Designing a Minibinder for a Chloroflexota Response Regulator

The starting design is a 63-residue helical minibinder that rests its second and third helices against a response regulator from Chloroflexota. Every structure and every change in binding described here is a computer prediction, with no measurement behind it.

Target sequence: MSVMRDRDAAKNTQPGGGNSTFSETTMGGKELVRQSLPPRAEEARTLGRILLVEDDASLARLEAGILAARGYAVAIANSGEMAITTLHQTIPDLVLLDLDLSGAITGWDVLRDLRSYSSAPVLLTSSESAVRRQIRTQGEPRSTLDHLPKPYPMQALLKRIERMLAITP

Starting binder sequence: MSFKETVERIEEILKKAAEKGDQDLAFDEFDELIKDMPAKEITKAQYAFLKLFAKYFIERRRR

Predicted structure:
Amino acid sequence: MSVMRDRDAAKNTQPGGGNSTFSETTMGGKELVRQSLPPRAEEARTLGRILLVEDDASLARLEAGILAARGYAVAIANSGEMAITTLHQTIPDLVLLDLDLSGAITGWDVLRDLRSYSSAPVLLTSSESAVRRQIRTQGEPRSTLDHLPKPYPMQALLKRIERMLAITP
Amino acid sequence: MSFKETVERIEEILKKAAEKGDQDLAFDEFDELIKDMPAKEITKAQYAFLKLFAKYFIERRRR
Repeated sequence: MSVMRDRDAAKNTQPGGGNSTFSETTMGGKELVRQSLPPRAEEARTLGRILLVEDDASLARLEAGILAARGYAVAIANSGEMAITTLHQTIPDLVLLDLDLSGAITGWDVLRDLRSYSSAPVLLTSSESAVRRQIRTQGEPRSTLDHLPKPYPMQALLKRIERMLAITP
Repeated sequence: MSFKETVERIEEILKKAAEKGDQDLAFDEFDELIKDMPAKEITKAQYAFLKLFAKYFIERRRR
């Protein structure tokens, strides 16, 4: 179905520029927040598809805006539950996953669920220093699982994303 | 440096970078601005940077 879902549907019509305006009222209010990853046509115009998992909705929108301005297609999941639902629908090129999620489903739960069916690259962020040790015991290379401790420089985030998306065997 | 001063420096950084169309300049100079701040202050400054970045790069690039 990945061949027949949004990827196949993305070969349909691509409008010339309905969303390039500065207007505050376009397409449901100018938000950069996405519930799902964009159609294939938008995907073809991007450096990659990122799922941003961050429970602070305002922060998530701002972070997604930075990534979109860099040329990525970004969808947001504001909870572990939403992240799991989204990942079951489609697999992004990278998951940017905040381990410090509030709620019943933690960032570790999201990672564990994803790894039951996918090796998609995951960049973890967290306030906890012990996370790096935990990651090493998982046995994954840094190309598929890596970590940035908070607070991190903006360029560290961007460069790490570039490396993880550019890694080819 | 007060938070008000931090915000003023962020706007200077973003204006310069936007005039040059150079996002990396903005990130480099902002990362330099915050490198010696305590973590709590960095978090607040990063939020301000993200909001102001949208004003200078995201809303304008969509035109």

On binder helix 2, Phe27 lies among the target's Ile66, Arg70, Met154, Gln155 and Leu158, while Gln23, Asp24, Asp28 and Asp31 make polar contacts nearby. Helix 3 runs from the target's Pro151 across Leu59 and Leu62 to Gly65. Each trial edits the binder and is compared with the baseline, the best design so far.

Q: What does Gln23→Arg/Ile42→Ala/Glu59→Pro/Arg63→Leu do?

A: It ranks far lower, and the model cannot place it reliably. Gln23 had hydrogen-bonded to the backbone of target Ala69, and Ile42 had rested on target Pro151. The other two positions had no stable contact, though proline may disrupt helix 3. No single edit can be blamed.

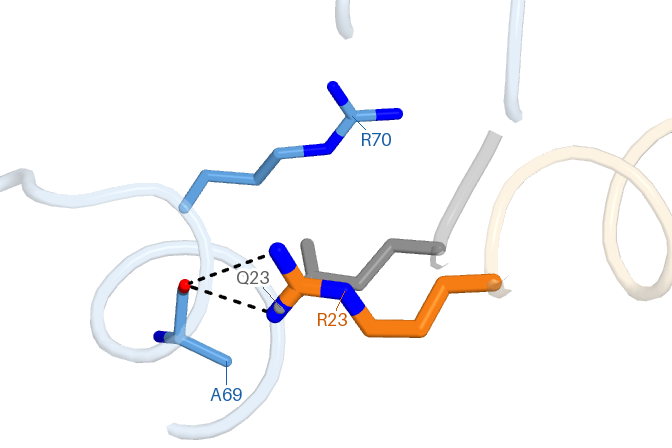
Gln23→Arg beside Ala69 and Arg70, with the old side chain in gray, the new one in orange and target residues in blue. Only one of the repeated predictions is pictured each time, with dashes for its possible hydrogen bonds; the text follows the consensus of the predictions, so the two can differ.

Q: How does Glu11→Asp/Ala18→Ser/Gly21→Asp/Ile42→Gln fare?

A: It ranks higher and becomes the baseline. Gln42 lies against target Pro151 just as isoleucine did, so this spot accepts a polar side chain. The other edits, in helix 1 and the following loop, stay off the interface. The contacts do not explain the gain.

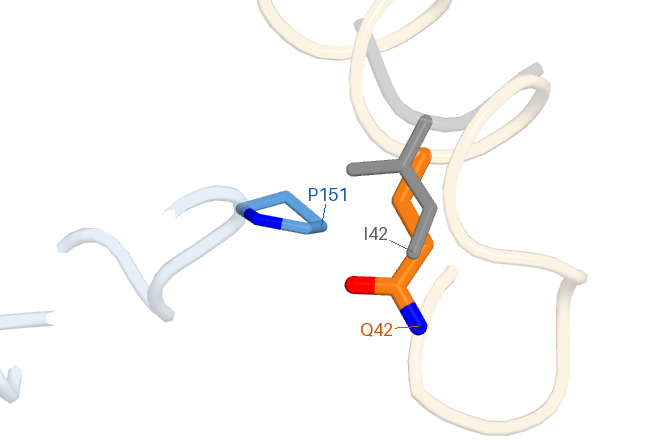
Ile42→Gln next to target Pro151.

Q: What follows from Phe27→Gln/Tyr47→Leu?

A: Predicted binding diminishes sharply, leaving no dependable docked structure. Phe27 had filled the largely hydrophobic patch around target Ile66 and Met154, and Tyr47 had covered target Leu59 and Leu62. A polar amide probably suits that patch poorly, though the shorter side chain at 47 may also matter.

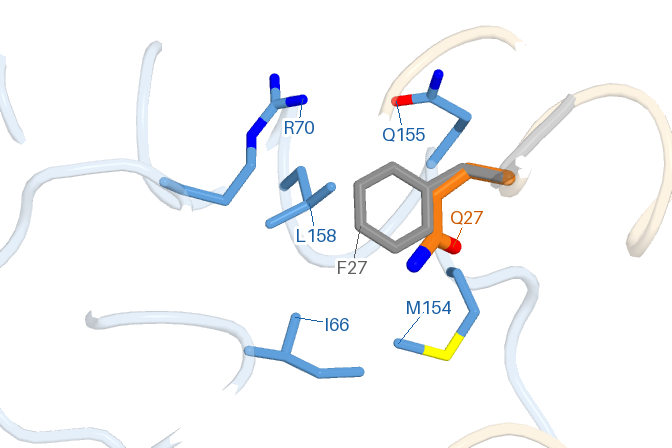
Phe27→Gln, overlaid on the earlier design's pose, with target Ile66, Arg70, Met154, Gln155 and Leu158.

Q: And Phe27→Tyr/Ala39→Glu?

A: This pair ranks much worse, and its position on the target is uncertain. Tyrosine adds a hydroxyl to the ring beside target Leu158, while glutamate puts a charge where Ala39, on helix 3, met target Pro151. Either polar group could be costly to bury.

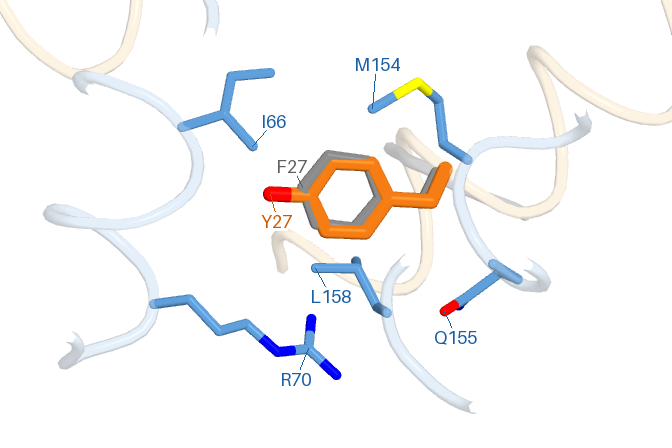
Phe27→Tyr among target Ile66, Arg70, Met154, Gln155 and Leu158.

Q: Where does Asp31→Leu/Gln42→Leu/Thr43→Tyr/Lys51→Asp rank?

A: Far below the baseline, with no trustworthy pose. Asp31 had hydrogen-bonded to the backbone of target Met154 and Gln155, which leucine's side chain cannot do. Lys51 had leaned on target Leu62, and Gln42 and, faintly, Thr43 on target Pro151. The loss of Asp31 is a plausible cause, but it is not tested alone.

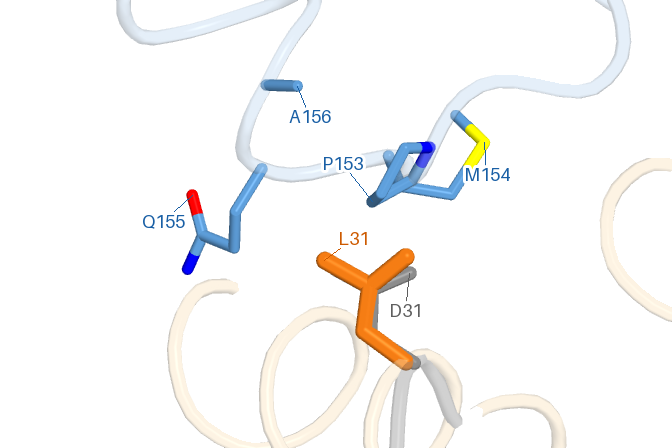
Asp31→Leu, superimposed on the earlier design's pose, near target Pro153, Met154, Gln155 and Ala156.

Q: What is the effect of Tyr47→Arg/Ala54→Arg?

A: It is predicted to boost binding, and both edits carry forward. Arg47 gives up tyrosine's contact with target Leu62, keeps Leu59 and forms a salt bridge with Asp56. Further along helix 3, Arg54 lies against Leu62, which alanine only grazed. Arginine seems to suit this area because its long stem can cover leucines while its charged tip reaches an acid or water.

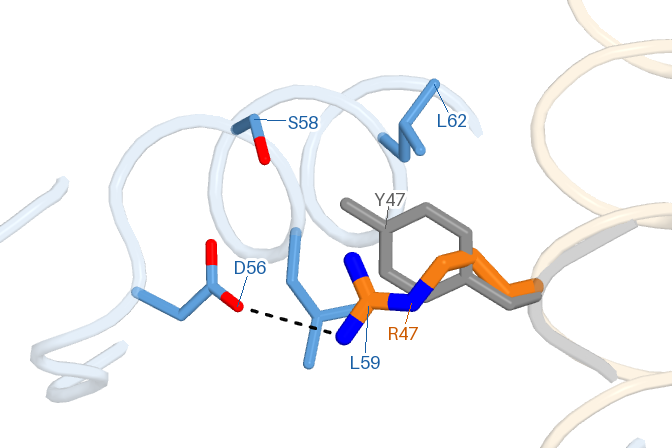
Tyr47→Arg with target Asp56, Ser58, Leu59 and Leu62.

Q: What happens with Gln46→Asn/Leu50→Ala?

A: The design ranks far worse, and the binder shifts on the target. Gln46 had hydrogen-bonded to the backbone of target Tyr152, and Leu50 had rested on target Leu62 and Ile66. Now Asn46 only brushes Lys159, Glu162 and Arg163, while Ala50 meets Ala166. Shortening both side chains probably removes support that held helix 3 in place.

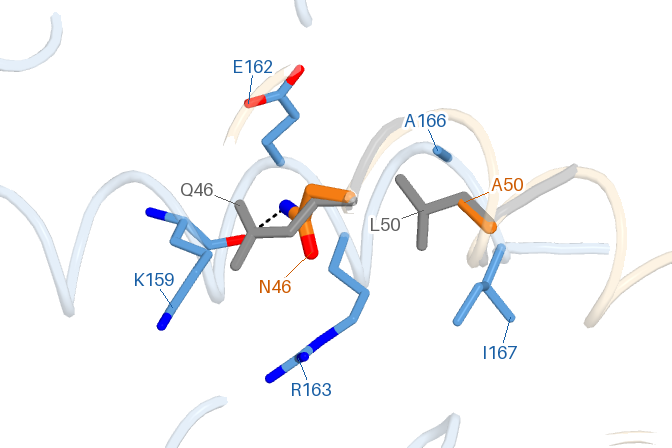
Leu50→Ala and Gln46→Asn, with the old binder laid onto the new pose, near target Lys159, Glu162, Arg163, Ala166 and Ile167.

Q: How about Ala39→Tyr/Phe49→Tyr/Lys51→Asn/Phe53→Trp?

A: It ranks much lower, and the prediction settles on no clear binding mode. Three edits enlarge helix 3 side chains: Ala39 by target Pro151, Phe49 at the fringe of Met154, and Phe53 against Ile66 and Ala69. The fourth shortens the lysine over Leu62. Crowding is one possible explanation.

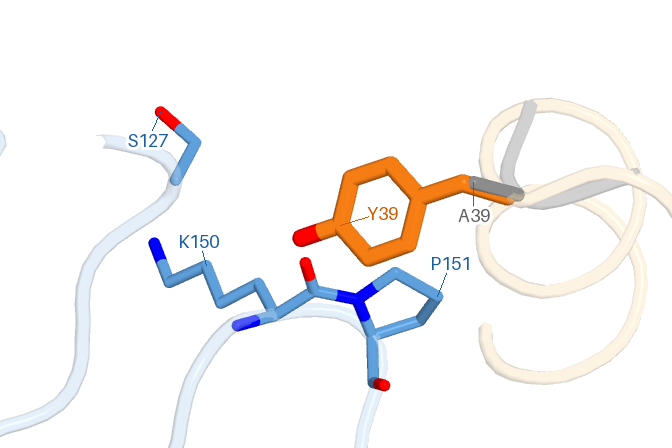
Ala39→Tyr, placed on the earlier design's pose, beside target Ser127, Lys150 and Pro151.

Q: What comes of Phe27→Ile/Phe30→Tyr?

A: The pair ranks better and forms the new baseline. Ile27 keeps target Ile66, Met154 and Gln155 but no longer reaches Arg70 or Leu158, and Tyr30 stays against Met154. Elsewhere, binder Gln46 trades its hydrogen bond to Tyr152 for contact with Met154, and Arg47 gains a hydrogen bond to target Ser58. A compact hydrophobic residue at 27 may let the helices settle more snugly, but the two edits cannot be separated.

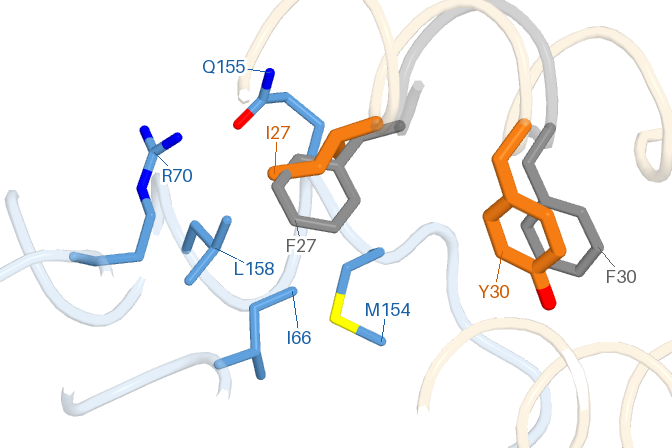
Phe27→Ile and Phe30→Tyr with target Ile66, Arg70, Met154, Gln155 and Leu158.

Q: What does Ile27→Tyr/Ala39→Phe/Arg54→Leu/Ile58→Tyr bring?

A: A large drop in rank, despite some added contacts. Tyr27 reaches target Leu158, Phe39 adds Lys150 and Leu54 adds Gly65. However, Tyr58 leaves Gly65 and merely skims target Gly28. Binder Gln23 loses its contact with Ala69 and a hydrogen bond the baseline makes to Arg70, and Gln46 comes off Met154. The bulky rings may be prying neighbouring residues away.

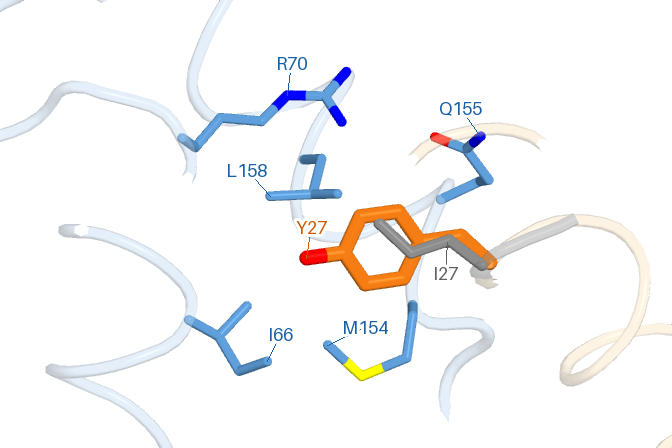
Ile27→Tyr amid target Ile66, Arg70, Met154, Gln155 and Leu158.

Q: How does Gln23→Ile/Ile58→Phe compare?

A: It ranks far worse and cannot be docked with confidence. Isoleucine's side chain cannot make Gln23's hydrogen bonds to target Ala69 and Arg70. Ile58 had sat close against target Gly65, where a ring may fit less well.

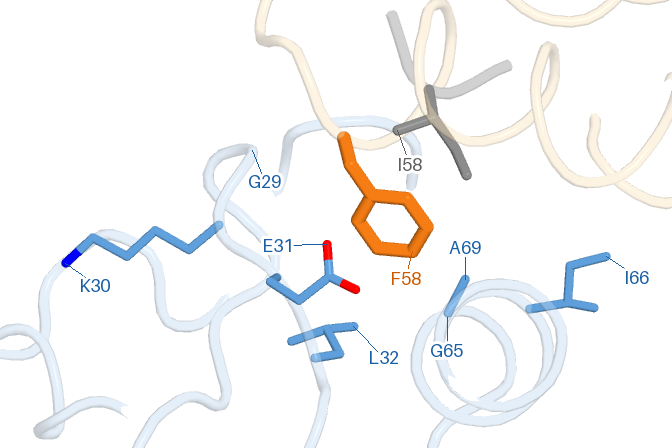
Ile58→Phe near target Gly29, Lys30, Glu31, Leu32, Gly65, Ile66 and Ala69.

Q: What about Gln23→Arg/Asp24→Gln?

A: Predicted binding is greatly diminished, and no reliable pose emerges. Asp24 had formed a salt bridge with target Arg70 and a hydrogen bond with Gln155. The edits remove that negative charge and add a positive one next door, so repulsion from Arg70 is a reasonable inference.

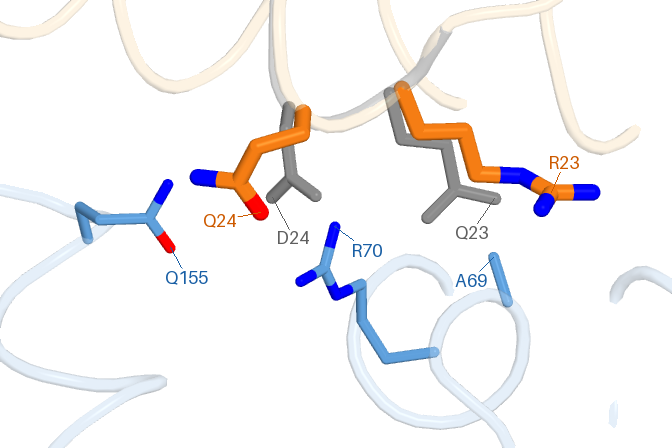
Gln23→Arg and Asp24→Gln, overlaid on the earlier design's pose, with target Ala69, Arg70 and Gln155.

Q: Where does Tyr30→Trp/Asp31→Val/Leu50→Gln/Lys51→Tyr land?

A: It ranks much lower, with its placement unresolved. Valine removes Asp31's hydrogen bonds to the target backbone, and glutamine brings a polar group to Leu50's hydrophobic seat on target Leu62 and Ile66. Larger side chains also arrive where Tyr30 met Met154 and Lys51 met Leu62. Any of these could contribute.

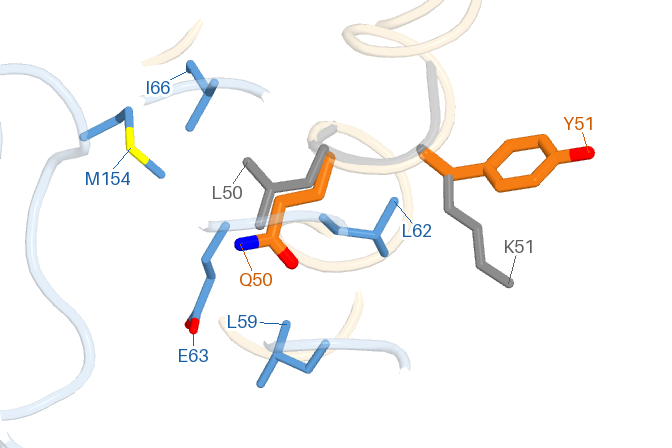
Leu50→Gln and Lys51→Tyr, set onto the earlier design's pose, with target Leu59, Leu62, Glu63, Ile66 and Met154.

Q: What does Gln42→Trp/Thr43→Trp change?

A: The rank is about level, so the baseline stays. Trp42 extends from target Pro151 to Lys150 and Tyr152, hydrogen-bonding to the latter's backbone. Trp43 reaches Leu59 and Lys150, where threonine only grazed Pro151, while binder Gln23 no longer rests against Ala69. This end of helix 3 appears to have room for bulk without rewarding it.

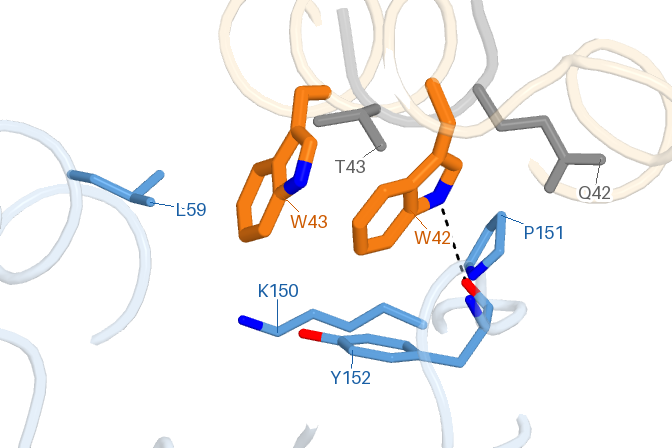
Gln42→Trp and Thr43→Trp beside target Leu59, Lys150, Pro151 and Tyr152.

Q: How does Asp24→Gly/Asp31→Asn do?

A: It ranks far lower, and the model finds no convincing complex. Glycine removes the salt bridge to target Arg70 and may loosen helix 2. Asparagine keeps Asp31's shape but not its charge. Target Met154 and Gln155 begin a helix, where exposed backbone NH groups typically welcome a carboxylate, so even this small edit could matter.

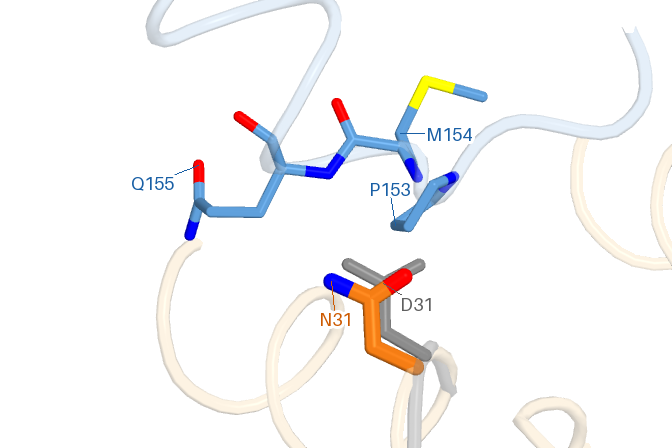
Asp31→Asn, superimposed on the earlier design's pose, with target Pro153, Met154 and Gln155.

Q: What results from Asp31→His/Gln46→Met?

A: The variant ranks much worse, and its pose is uncertain. Methionine could plausibly keep Gln46's contact with target Met154, whereas histidine lacks the carboxylate that met the backbone of Met154 and Gln155. That points toward position 31, without isolating it.

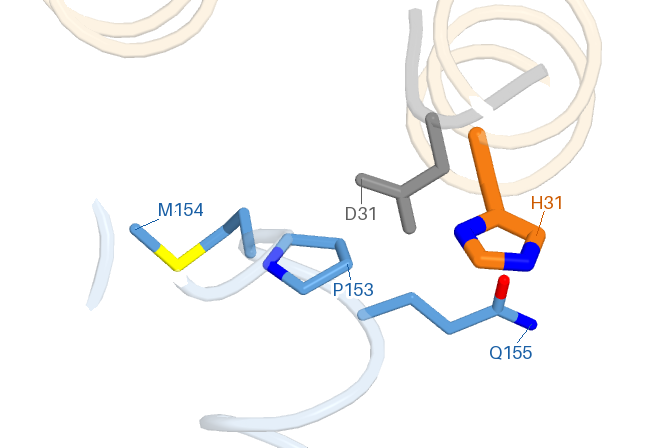
Asp31→His beside target Pro153, Met154 and Gln155.

The best design overall carries Glu11→Asp/Ala18→Ser/Gly21→Asp/Phe27→Ile/Phe30→Tyr/Ile42→Gln/Tyr47→Arg/Ala54→Arg. It ranks far higher than the start, and its interface is predicted with confidence.

Final binder sequence: MSFKETVERIDEILKKASEKDDQDLAIDEYDELIKDMPAKEQTKAQRAFLKLFRKYFIERRRR

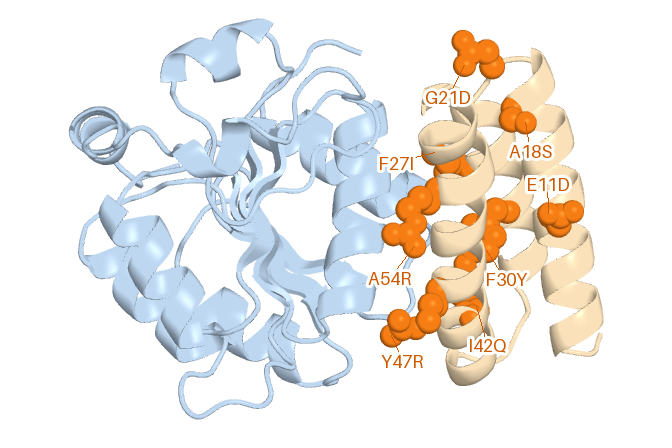
The whole final complex, with the target in pale blue, the binder in pale orange and side chains that differ from the start as orange spheres.

The predictions favor a hydrophobic centre with well-matched polar groups around it, although every edit was tested in combination. In the centre, binder Ile27, Tyr30, Leu50 and Phe53 cover the target's Leu62, Ile66 and Met154. On helix 2, the predictions favor an acid at 24 for target Arg70, a hydrogen-bonding glutamine at 23, and aspartate at 31 for the backbone of Met154 and Gln155. On helix 3, they favor keeping Gln46 and having long, basic side chains at 47, 51 and 54 over the target's leucines, with Arg47 reaching Asp56.

The changes to avoid are those seen in poorly ranked variants: replacing Asp24 or Asp31, arginine or isoleucine at 23, polar groups at 27 or 50, shortening Gln46 and Leu50 together, and anything larger than alanine at 39 or isoleucine at 58. Tryptophans at 42 and 43 are tolerated, but the extra contact brings no predicted gain in binding.